Designing a nanobody against a BrnT family toxin

The starting design is a nanobody (VHH) of 116 residues that sits on a BrnT family toxin from Pseudomonadota. Its CDR3 loop lies across the target's strands and reaches a neighbouring loop and helix, with CDR1 beside the helix and CDR2 beside the loop. None of these binders has been made or tested; all structures and outcomes are computed.

Target sequence: MKIEYNQAKNQANIEERGLSFDDVVLLDWDTALIAQDMRSHDEQRFIALASLGGRLHVACYTWRGEVRRVISFRKANKREVAIYEKAINE

Starting design: EVQLVESGGGLVQAGGSLGLSCSASGLDFSYQTMGWYRQAPGKQREFVARILDSGSIDYADTVKGRFTISRDNAKNTVYLQMNSLKPEDTAVYYCSSYEIFLPHYWGQGTLVTVSS

Predicted starting complex, target first:
Amino acid sequence: MKIEYNQAKNQANIEERGLSFDDVVLLDWDTALIAQDMRSHDEQRFIALASLGGRLHVACYTWRGEVRRVISFRKANKREVAIYEKAINE
Amino acid sequence: EVQLVESGGGLVQAGGSLGLSCSASGLDFSYQTMGWYRQAPGKQREFVARILDSGSIDYADTVKGRFTISRDNAKNTVYLQMNSLKPEDTAVYYCSSYEIFLPHYWGQGTLVTVSS
């Protein structure tokens, strides 16, 4: 998996959240929920709910050719966990 | 069951105003992106306005400055104030709700007719 990102955004994310965008490649992509964010019509953004180290996380990214450009990366909140758990139990 | 119910449509003269409302039930309203779309006879449904859960607002270029979207989370209601109406605003107006990974919901629509 190839990723890229804004270096300053990644540094801020490390300082504020303790999460590096580099760790997006370590997500469990095989069990991820992935959808296009339909709130944006000008840019095709995607949101992935996926586990990292037993904890659900949220990655927002766009495509640059075959490379994922990571826009944001954080732990999932309670609502996002509930959505994920409902989806996998269907 | 999710329900979106629009009201406030009707017949109005060009240059006039109408206020639409949409009451939502069966969903967590404060998490939704709420929107208005419209469909004129023989045309595809088109975007009019949206208001995100964050409060951010987008309008179609054709309605900017004339239409105002707002929401009241305590009442589970989204509004569309339409001013300076034109005959080309004639359409069925649909309320919508959206949250990622969940189904996109639509109301049954309310007819707005703007006579010249």

Residues are numbered sequentially along each chain, not by an antibody scheme, and all mutations are in the binder. The binder's Ile100, Phe101 and Leu102 cover a largely hydrophobic patch. On one side, its Tyr98 and Leu52 meet the target loop carrying Met38 and Arg39. On the other, its Asp28, Tyr31 and Glu99 gather around target Arg79.

The first step combines p.Tyr31His and p.Tyr98Trp. Tyr31 rests against target Arg79, while Tyr98 lies against target Met38 and Arg39 and hydrogen bonds to the Met38 backbone. Would the pair help or hurt the interaction? It is predicted to hurt, and the starting design stays. His31 still touches Arg79, and Trp98 spreads onto target Asp37, but the backbone hydrogen bond disappears and binder Ile100 loses contact with Asp37. The larger ring may be a poor exchange for that bond.

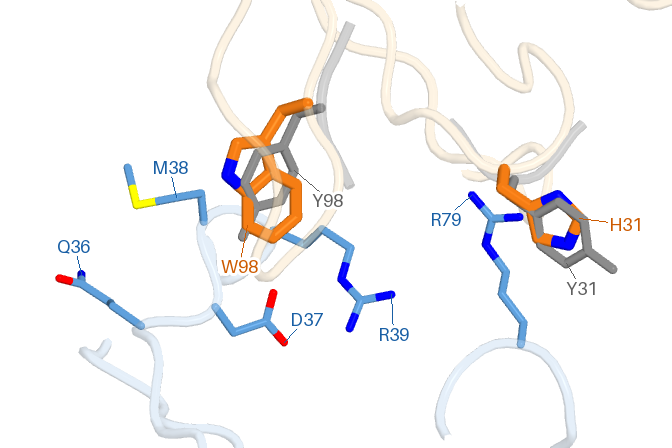
Mutations p.Tyr98Trp and p.Tyr31His, with old side chains in gray and new ones in orange, near target Asp37, Met38, Arg39 and Arg79 in blue. Throughout, dashed lines are the polar contacts of just the one model drawn; a bond that most other predictions lack is treated as absent in the text.

Binder Thr33 grazes target Arg39, Ile100 covers target Ala35, Asp37 and Ile47, and Leu102 meets target Ile83. Is binding impaired by p.Thr33His, p.Ile100Leu and p.Leu102Tyr? Yes, predicted binding is severely impaired. The variant has no reliable placement on the target, so its contacts cannot show which mutation is responsible.

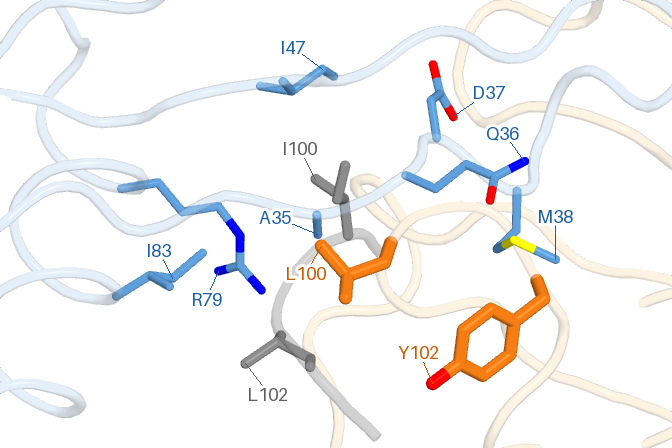
Mutations p.Ile100Leu and p.Leu102Tyr, overlaid on the earlier pose, near target Ala35, Asp37, Ile47 and Ile83.

Binder Asp28 forms a salt bridge with target Arg79, while Leu52 and Tyr98 both touch target Arg39. Would a variant with p.Asp28Glu, p.Leu52Thr and p.Tyr98Arg hurt the binder's grip? Yes, it is expected to weaken binding greatly. No clear binding arrangement emerges. One possible reason is that the new arginine brings positive charge close to Arg39.

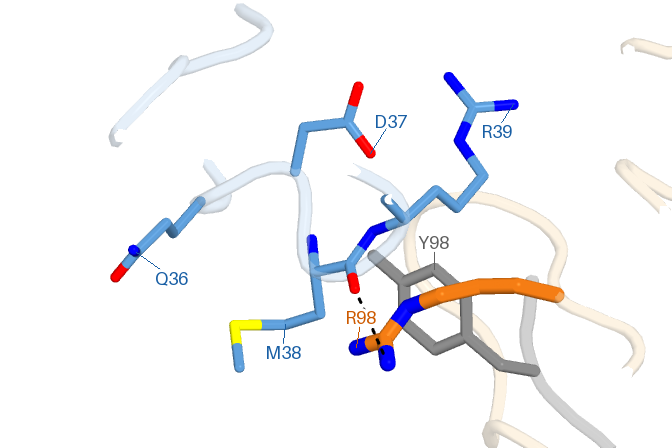
Mutation p.Tyr98Arg beside target Gln36, Asp37, Met38 and Arg39.

Binder Phe101 nestles among target Leu33, Ile34, Ala35, Ile47 and Leu49, with Tyr98 on the target loop and Leu102 on target Ile83. Would p.Tyr98Leu, p.Phe101Val and p.Leu102Phe help or hurt? The prediction is that they hurt badly, leaving the binder's position uncertain. Valine is probably too short to span the surface that the Phe101 ring covers, though the other mutations may contribute.

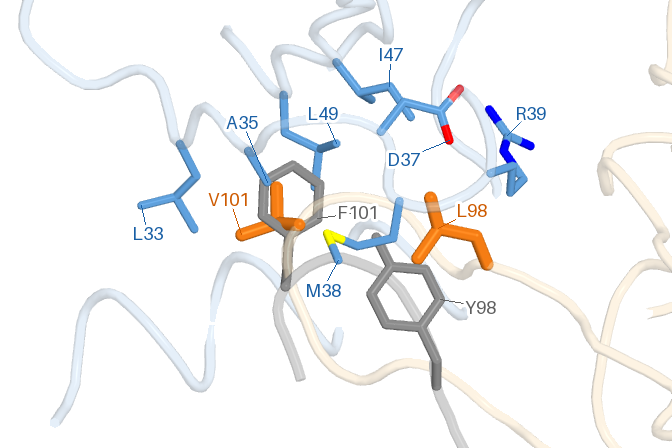
Mutations p.Phe101Val and p.Tyr98Leu with target Leu33, Ala35, Met38, Arg39, Ile47 and Leu49.

Binder Asp53 only brushes target Arg39, next to where Tyr98 bonds to the target backbone. Is binding impaired by p.Asp53Leu with p.Tyr98Met? Yes, heavily so in the model, which finds no dependable complex. Methionine offers neither a ring nor a hydroxyl, and leucine removes a negative charge near Arg39, so either could matter.

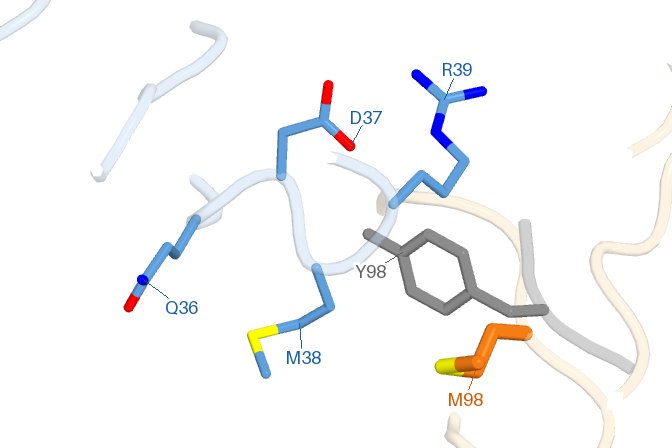
Mutation p.Tyr98Met next to target residues Gln36 through Arg39.

The next step changes the same two neighbours of target Arg39 with p.Asp53Glu and p.Tyr98Val. Would this loosen the binder's hold? Yes, computed binding is much weaker, and the pose is unresolved. Because glutamate preserves the charge, suspicion falls more on the small valine, although it is not tried alone.

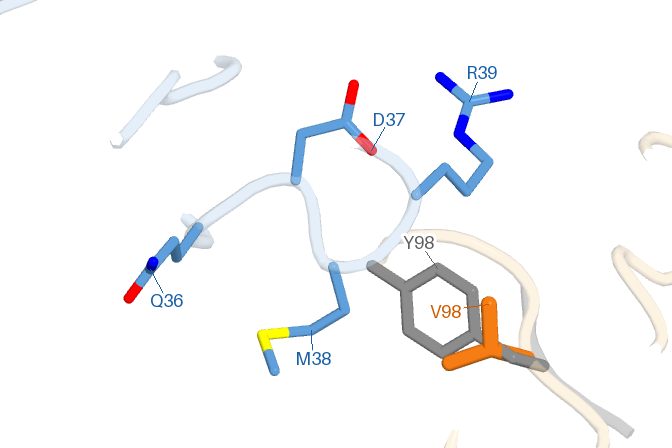
Mutation p.Tyr98Val with target Gln36, Asp37, Met38 and Arg39.

Binder Tyr98 bonds to the backbone of target Met38, and Ile100 lies over target Ala35, Asp37 and Ile47. Would p.Tyr98Phe and p.Ile100Asp help or hurt the interaction? They are predicted to hurt it greatly, and the binder cannot be placed with confidence. Phenylalanine lacks the tyrosine hydroxyl, while aspartate would likely face both a nonpolar surface and the like charge of Asp37.

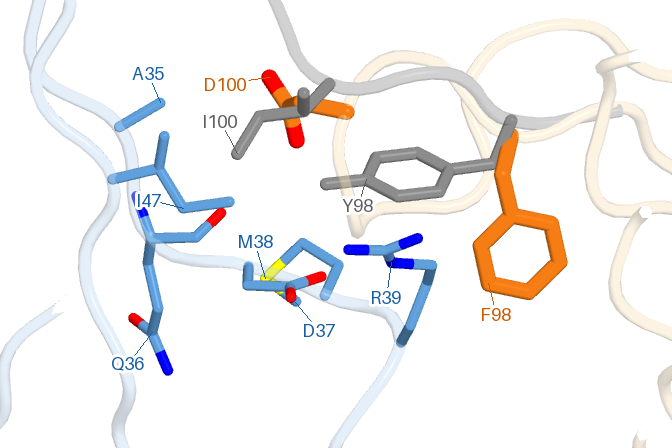
Mutations p.Ile100Asp and p.Tyr98Phe, superimposed on the earlier pose, near target Ala35, Asp37, Met38 and Ile47.

The binder's rings at Tyr31, Tyr98 and Phe101 contact the target's helix, loop and strands, respectively. Is binding impaired by p.Tyr31Phe, p.Tyr98Trp and p.Phe101Leu? Yes, the predicted loss is large. There is no trustworthy structure to explain it, but keeping these side chains hydrophobic appears not to be enough.

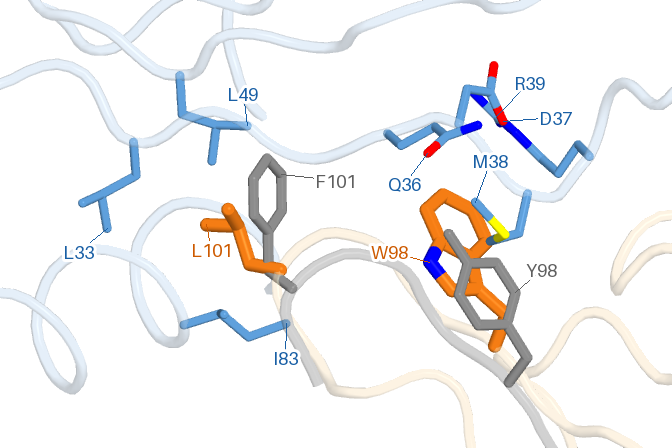
Mutations p.Phe101Leu and p.Tyr98Trp among target Leu33, Met38, Arg39, Leu49 and Ile83.

Binder Asp28 and Glu99 each form a salt bridge with target Arg79. Would p.Asp28Tyr with p.Glu99Lys hurt the grip? Yes, modelled binding weakens sharply, with no settled pose. The pair removes these acidic partners and puts a positive charge near Arg79, plausibly turning attraction into repulsion.

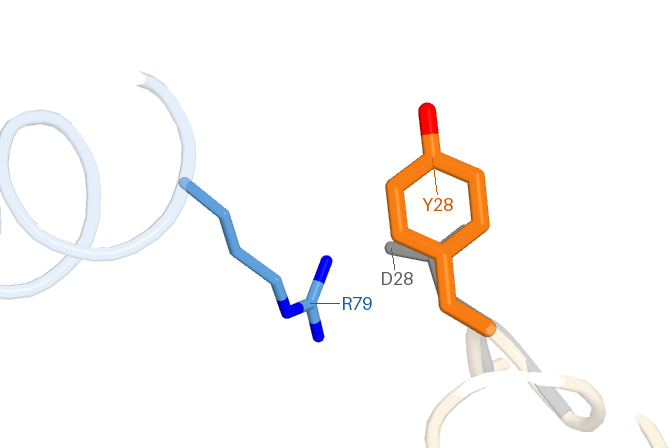
Mutation p.Asp28Tyr, overlaid on the earlier pose, beside target Arg79.

Binder Tyr31 touches target Arg79, Leu52 touches target Arg39, and Phe101 sits on the strands. Would p.Tyr31Phe, p.Leu52Phe and p.Phe101Tyr help or hurt? They hurt considerably in the prediction, and the complex is poorly defined. A hydroxyl at position 101 may be hard to accommodate among nonpolar side chains, but its effect cannot be separated from the others.

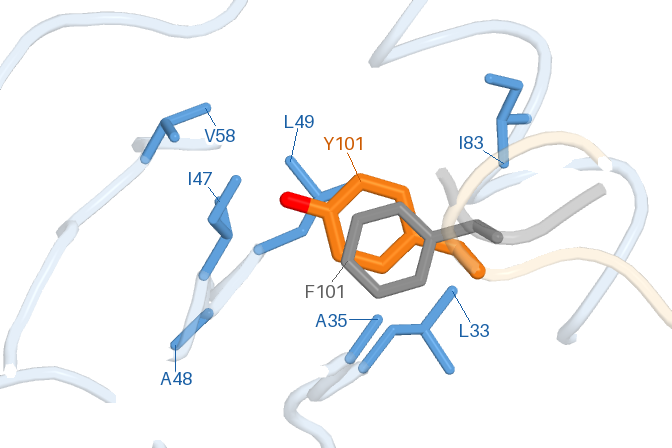
Mutation p.Phe101Tyr among target Leu33, Ala35, Ile47, Leu49, Val58 and Ile83.

Binder Tyr98 holds the target loop, and Glu99 pairs with target Arg79. Is binding impaired by p.Tyr98Trp and p.Glu99Gln? Yes, it is predicted to be far poorer, so the starting design remains the best design so far. No convincing pose is found. Since tryptophan allows one in the first step, losing the Glu99 charge is a reasonable suspect.

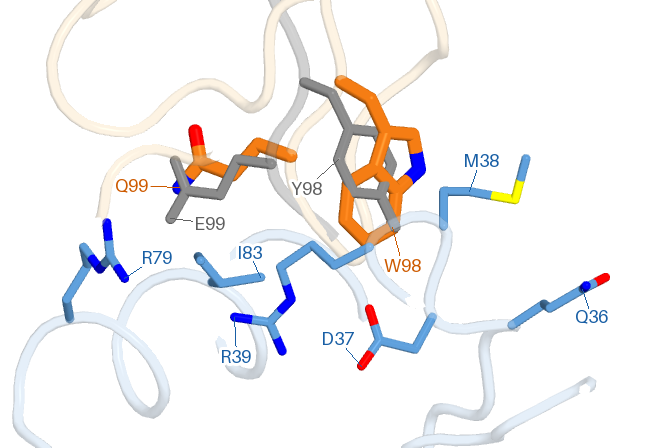
Mutations p.Tyr98Trp and p.Glu99Gln near target Met38, Arg39, Arg79 and Ile83.

Binder Met34 and Ser56 make no lasting contact with the target, while Leu102 leans on target Ile83. Would p.Met34Asn, p.Ser56Arg and p.Leu102Lys hurt the grip? No, they are predicted to improve it, and all three are carried forward. Lys102 keeps the Ile83 contact, though close to the positive target Arg79. Arg56 skims target Arg39, and Asn34 has no consistent contact. Elsewhere, binder Arg50 gains a hydrogen bond to the Arg39 backbone, Asp53 forms a salt bridge with Arg39, and Phe101 reaches Ile83, while Asp28 lets go of Arg79 and Leu52 of Arg39. The benefit may be indirect, arising from a closer polar fit to the target loop.

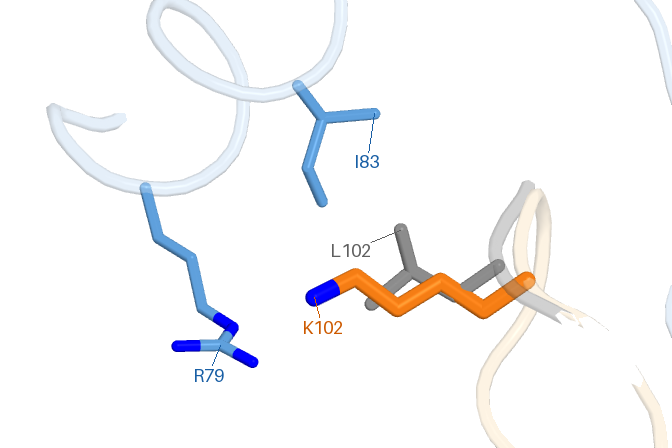
Mutation p.Leu102Lys beside target Arg79 and Ile83.

In this design, Lys102 lies by target Ile83 and Arg79, and binder Phe29 and Gln32 have no regular target partner. Would p.Phe29Ile, p.Gln32Ala and p.Lys102Leu help or hurt? They help predicted binding, and this becomes the best design so far. The restored Leu102 touches Ile83, although Phe101 no longer does, and neither Ile29 nor Ala32 engages the target. Relief of repulsion with Arg79 is a likely reason, suggesting that the previous step gains despite its lysine.

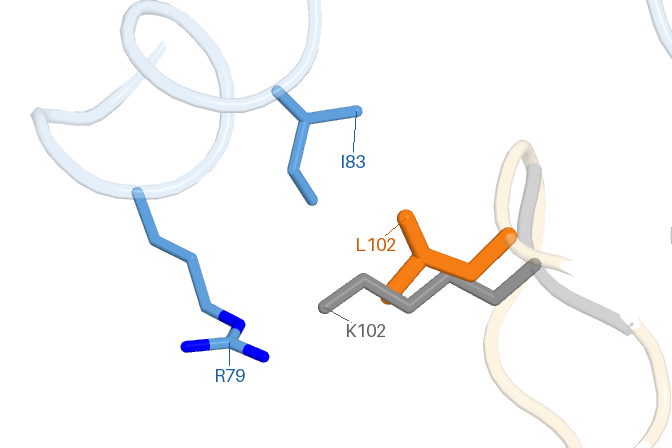
Mutation p.Lys102Leu beside target Arg79 and Ile83.

Binder Asp58 hydrogen bonds to target His41, while Ile100 and Phe101 cover the strands. Is binding impaired by p.Asp58Trp, p.Ile100Val and p.Phe101Leu? Yes, the computed loss is severe, and the mutations are dropped. The binder's placement becomes unreliable, perhaps because the central hydrophobic side chains shrink as a bulky ring replaces a polar contact.

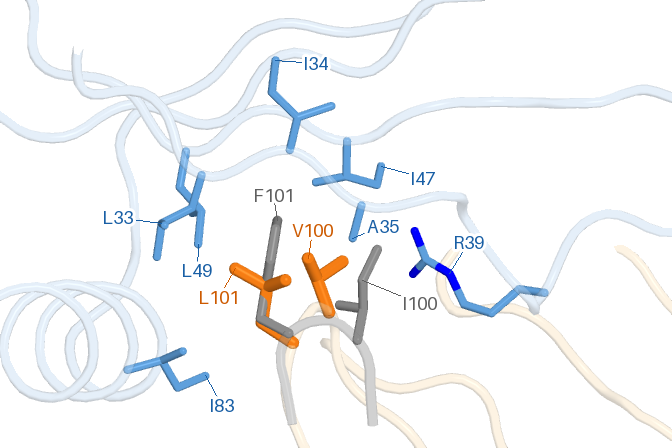
Mutations p.Phe101Leu and p.Ile100Val with target Leu33, Ile34, Ala35, Ile47 and Leu49.

Binder Ala32 has no stable target contact, and Thr33 just reaches target Arg39. Would p.Ala32Ser with p.Thr33Asp hurt the binder's hold? Yes, binding is expected to be far weaker, and neither is kept. Asp33 does press against Arg39 and form a salt bridge. However, binder Arg50 loses its hydrogen bond to the Arg39 backbone, and Tyr98 loses one that it makes to the backbone of target Gln36 in the best design so far. The new charge pair seems to come at the expense of more valuable bonds.

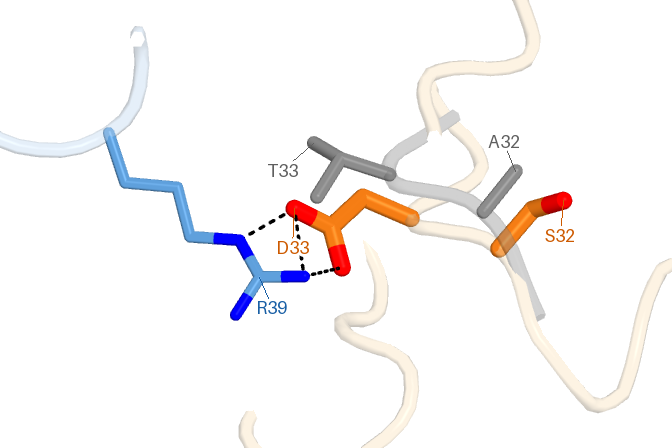
Mutations p.Thr33Asp and p.Ala32Ser near target Arg39.

Binder Arg50 lies against target Arg39 and His41, hydrogen bonding to His41 and the Arg39 backbone, while Ala32 remains without a partner. Would p.Ala32Gln and p.Arg50Gln help or hurt? They are predicted to help, and both are kept. Gln50 preserves the hydrogen bonds, and the restored Gln32 lightly touches target Arg79. Binder Thr33 settles against Arg39, and the framework residues Tyr37 and Phe47 meet His41, although the Asp53 salt bridge and the contact of Ile100 with target Asp37 are lost. A shorter, neutral glutamine may let the positively charged target loop come closer.

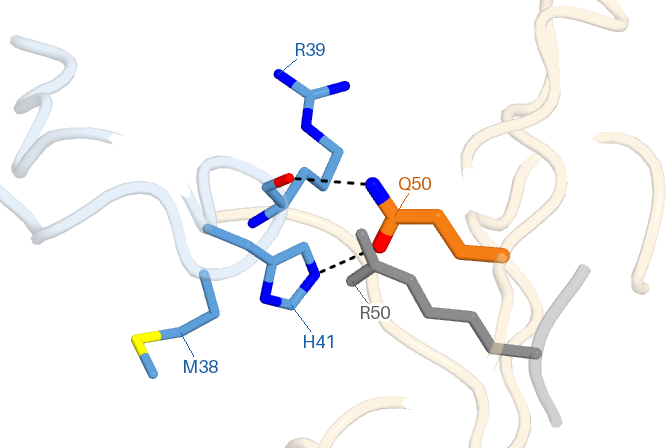
Mutation p.Arg50Gln with target Met38, Arg39 and His41.

Binder Thr33 now rests on target Arg39, Tyr98 bonds to the backbone of target Gln36 and Met38, and Glu99 pairs with target Arg79. Is binding impaired by p.Thr33Val, p.Tyr98Arg and p.Glu99Tyr? Yes, predicted binding falls steeply, and the variant is set aside. It has no well-defined pose, plausibly because the contacts with the loop and the helix are disturbed together.

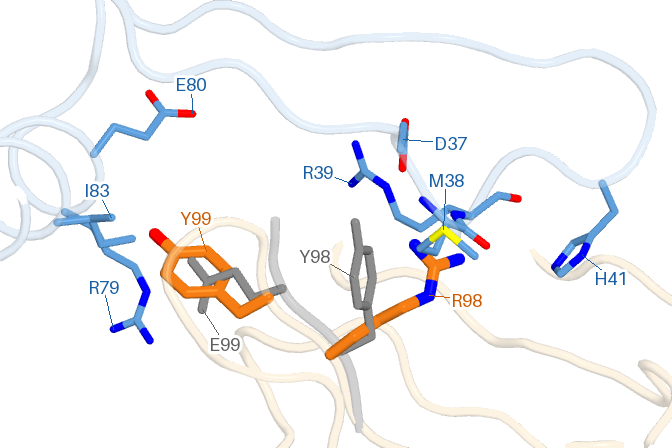
Mutations p.Tyr98Arg and p.Glu99Tyr, superimposed on the earlier pose, near target Met38, Arg39, Arg79 and Ile83.

The best design overall comes from the step with p.Ala32Gln and p.Arg50Gln. It is predicted to bind far better than the start, with a confidently modelled interface. Because positions 32 and 102 return to their original residues, its net mutations are p.Phe29Ile, p.Met34Asn, p.Arg50Gln and p.Ser56Arg.

Final design: EVQLVESGGGLVQAGGSLGLSCSASGLDISYQTNGWYRQAPGKQREFVAQILDSGRIDYADTVKGRFTISRDNAKNTVYLQMNSLKPEDTAVYYCSSYEIFLPHYWGQGTLVTVSS

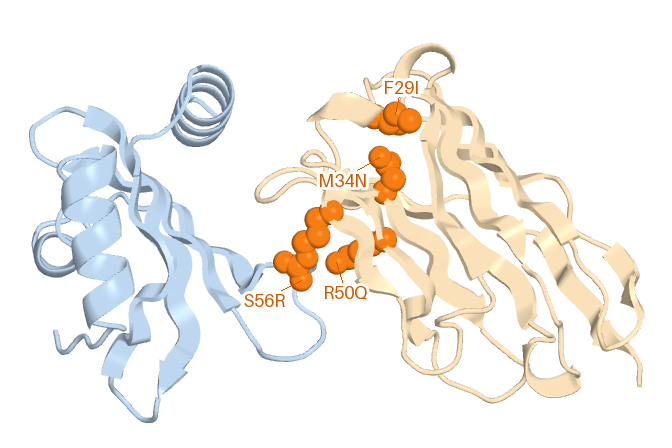
The whole final complex, with the target in pale blue, the binder in pale orange and the side chains that differ from the start as orange spheres.

For this target, the predictions favor a hydrophobic CDR3 centre: Ile100 over target Ala35 and Ile47, the Phe101 ring on the strands around target Leu33 and Leu49, and an uncharged Leu102 on target Ile83. They favor an acidic Glu99 against target Arg79, supported by Tyr31, whereas the Asp28 salt bridge appears dispensable. Along the target stretch from Gln36 to His41, they favor backbone hydrogen bonds from binder Tyr98 and a neutral Gln50, with Thr33 and Leu52 against target Arg39 and the framework rings of Tyr37 and Phe47 against target His41.

Every variant that replaces Tyr98, Glu99, Ile100 or Phe101 is predicted to fare worse, though none of these mutations is tried alone. The predictions therefore argue against shrinking the hydrophobic centre or making it polar, removing the acid at position 99, or trading backbone hydrogen bonds for a salt bridge. They favor keeping CDR3 intact and refining how the surrounding residues fit the target loop.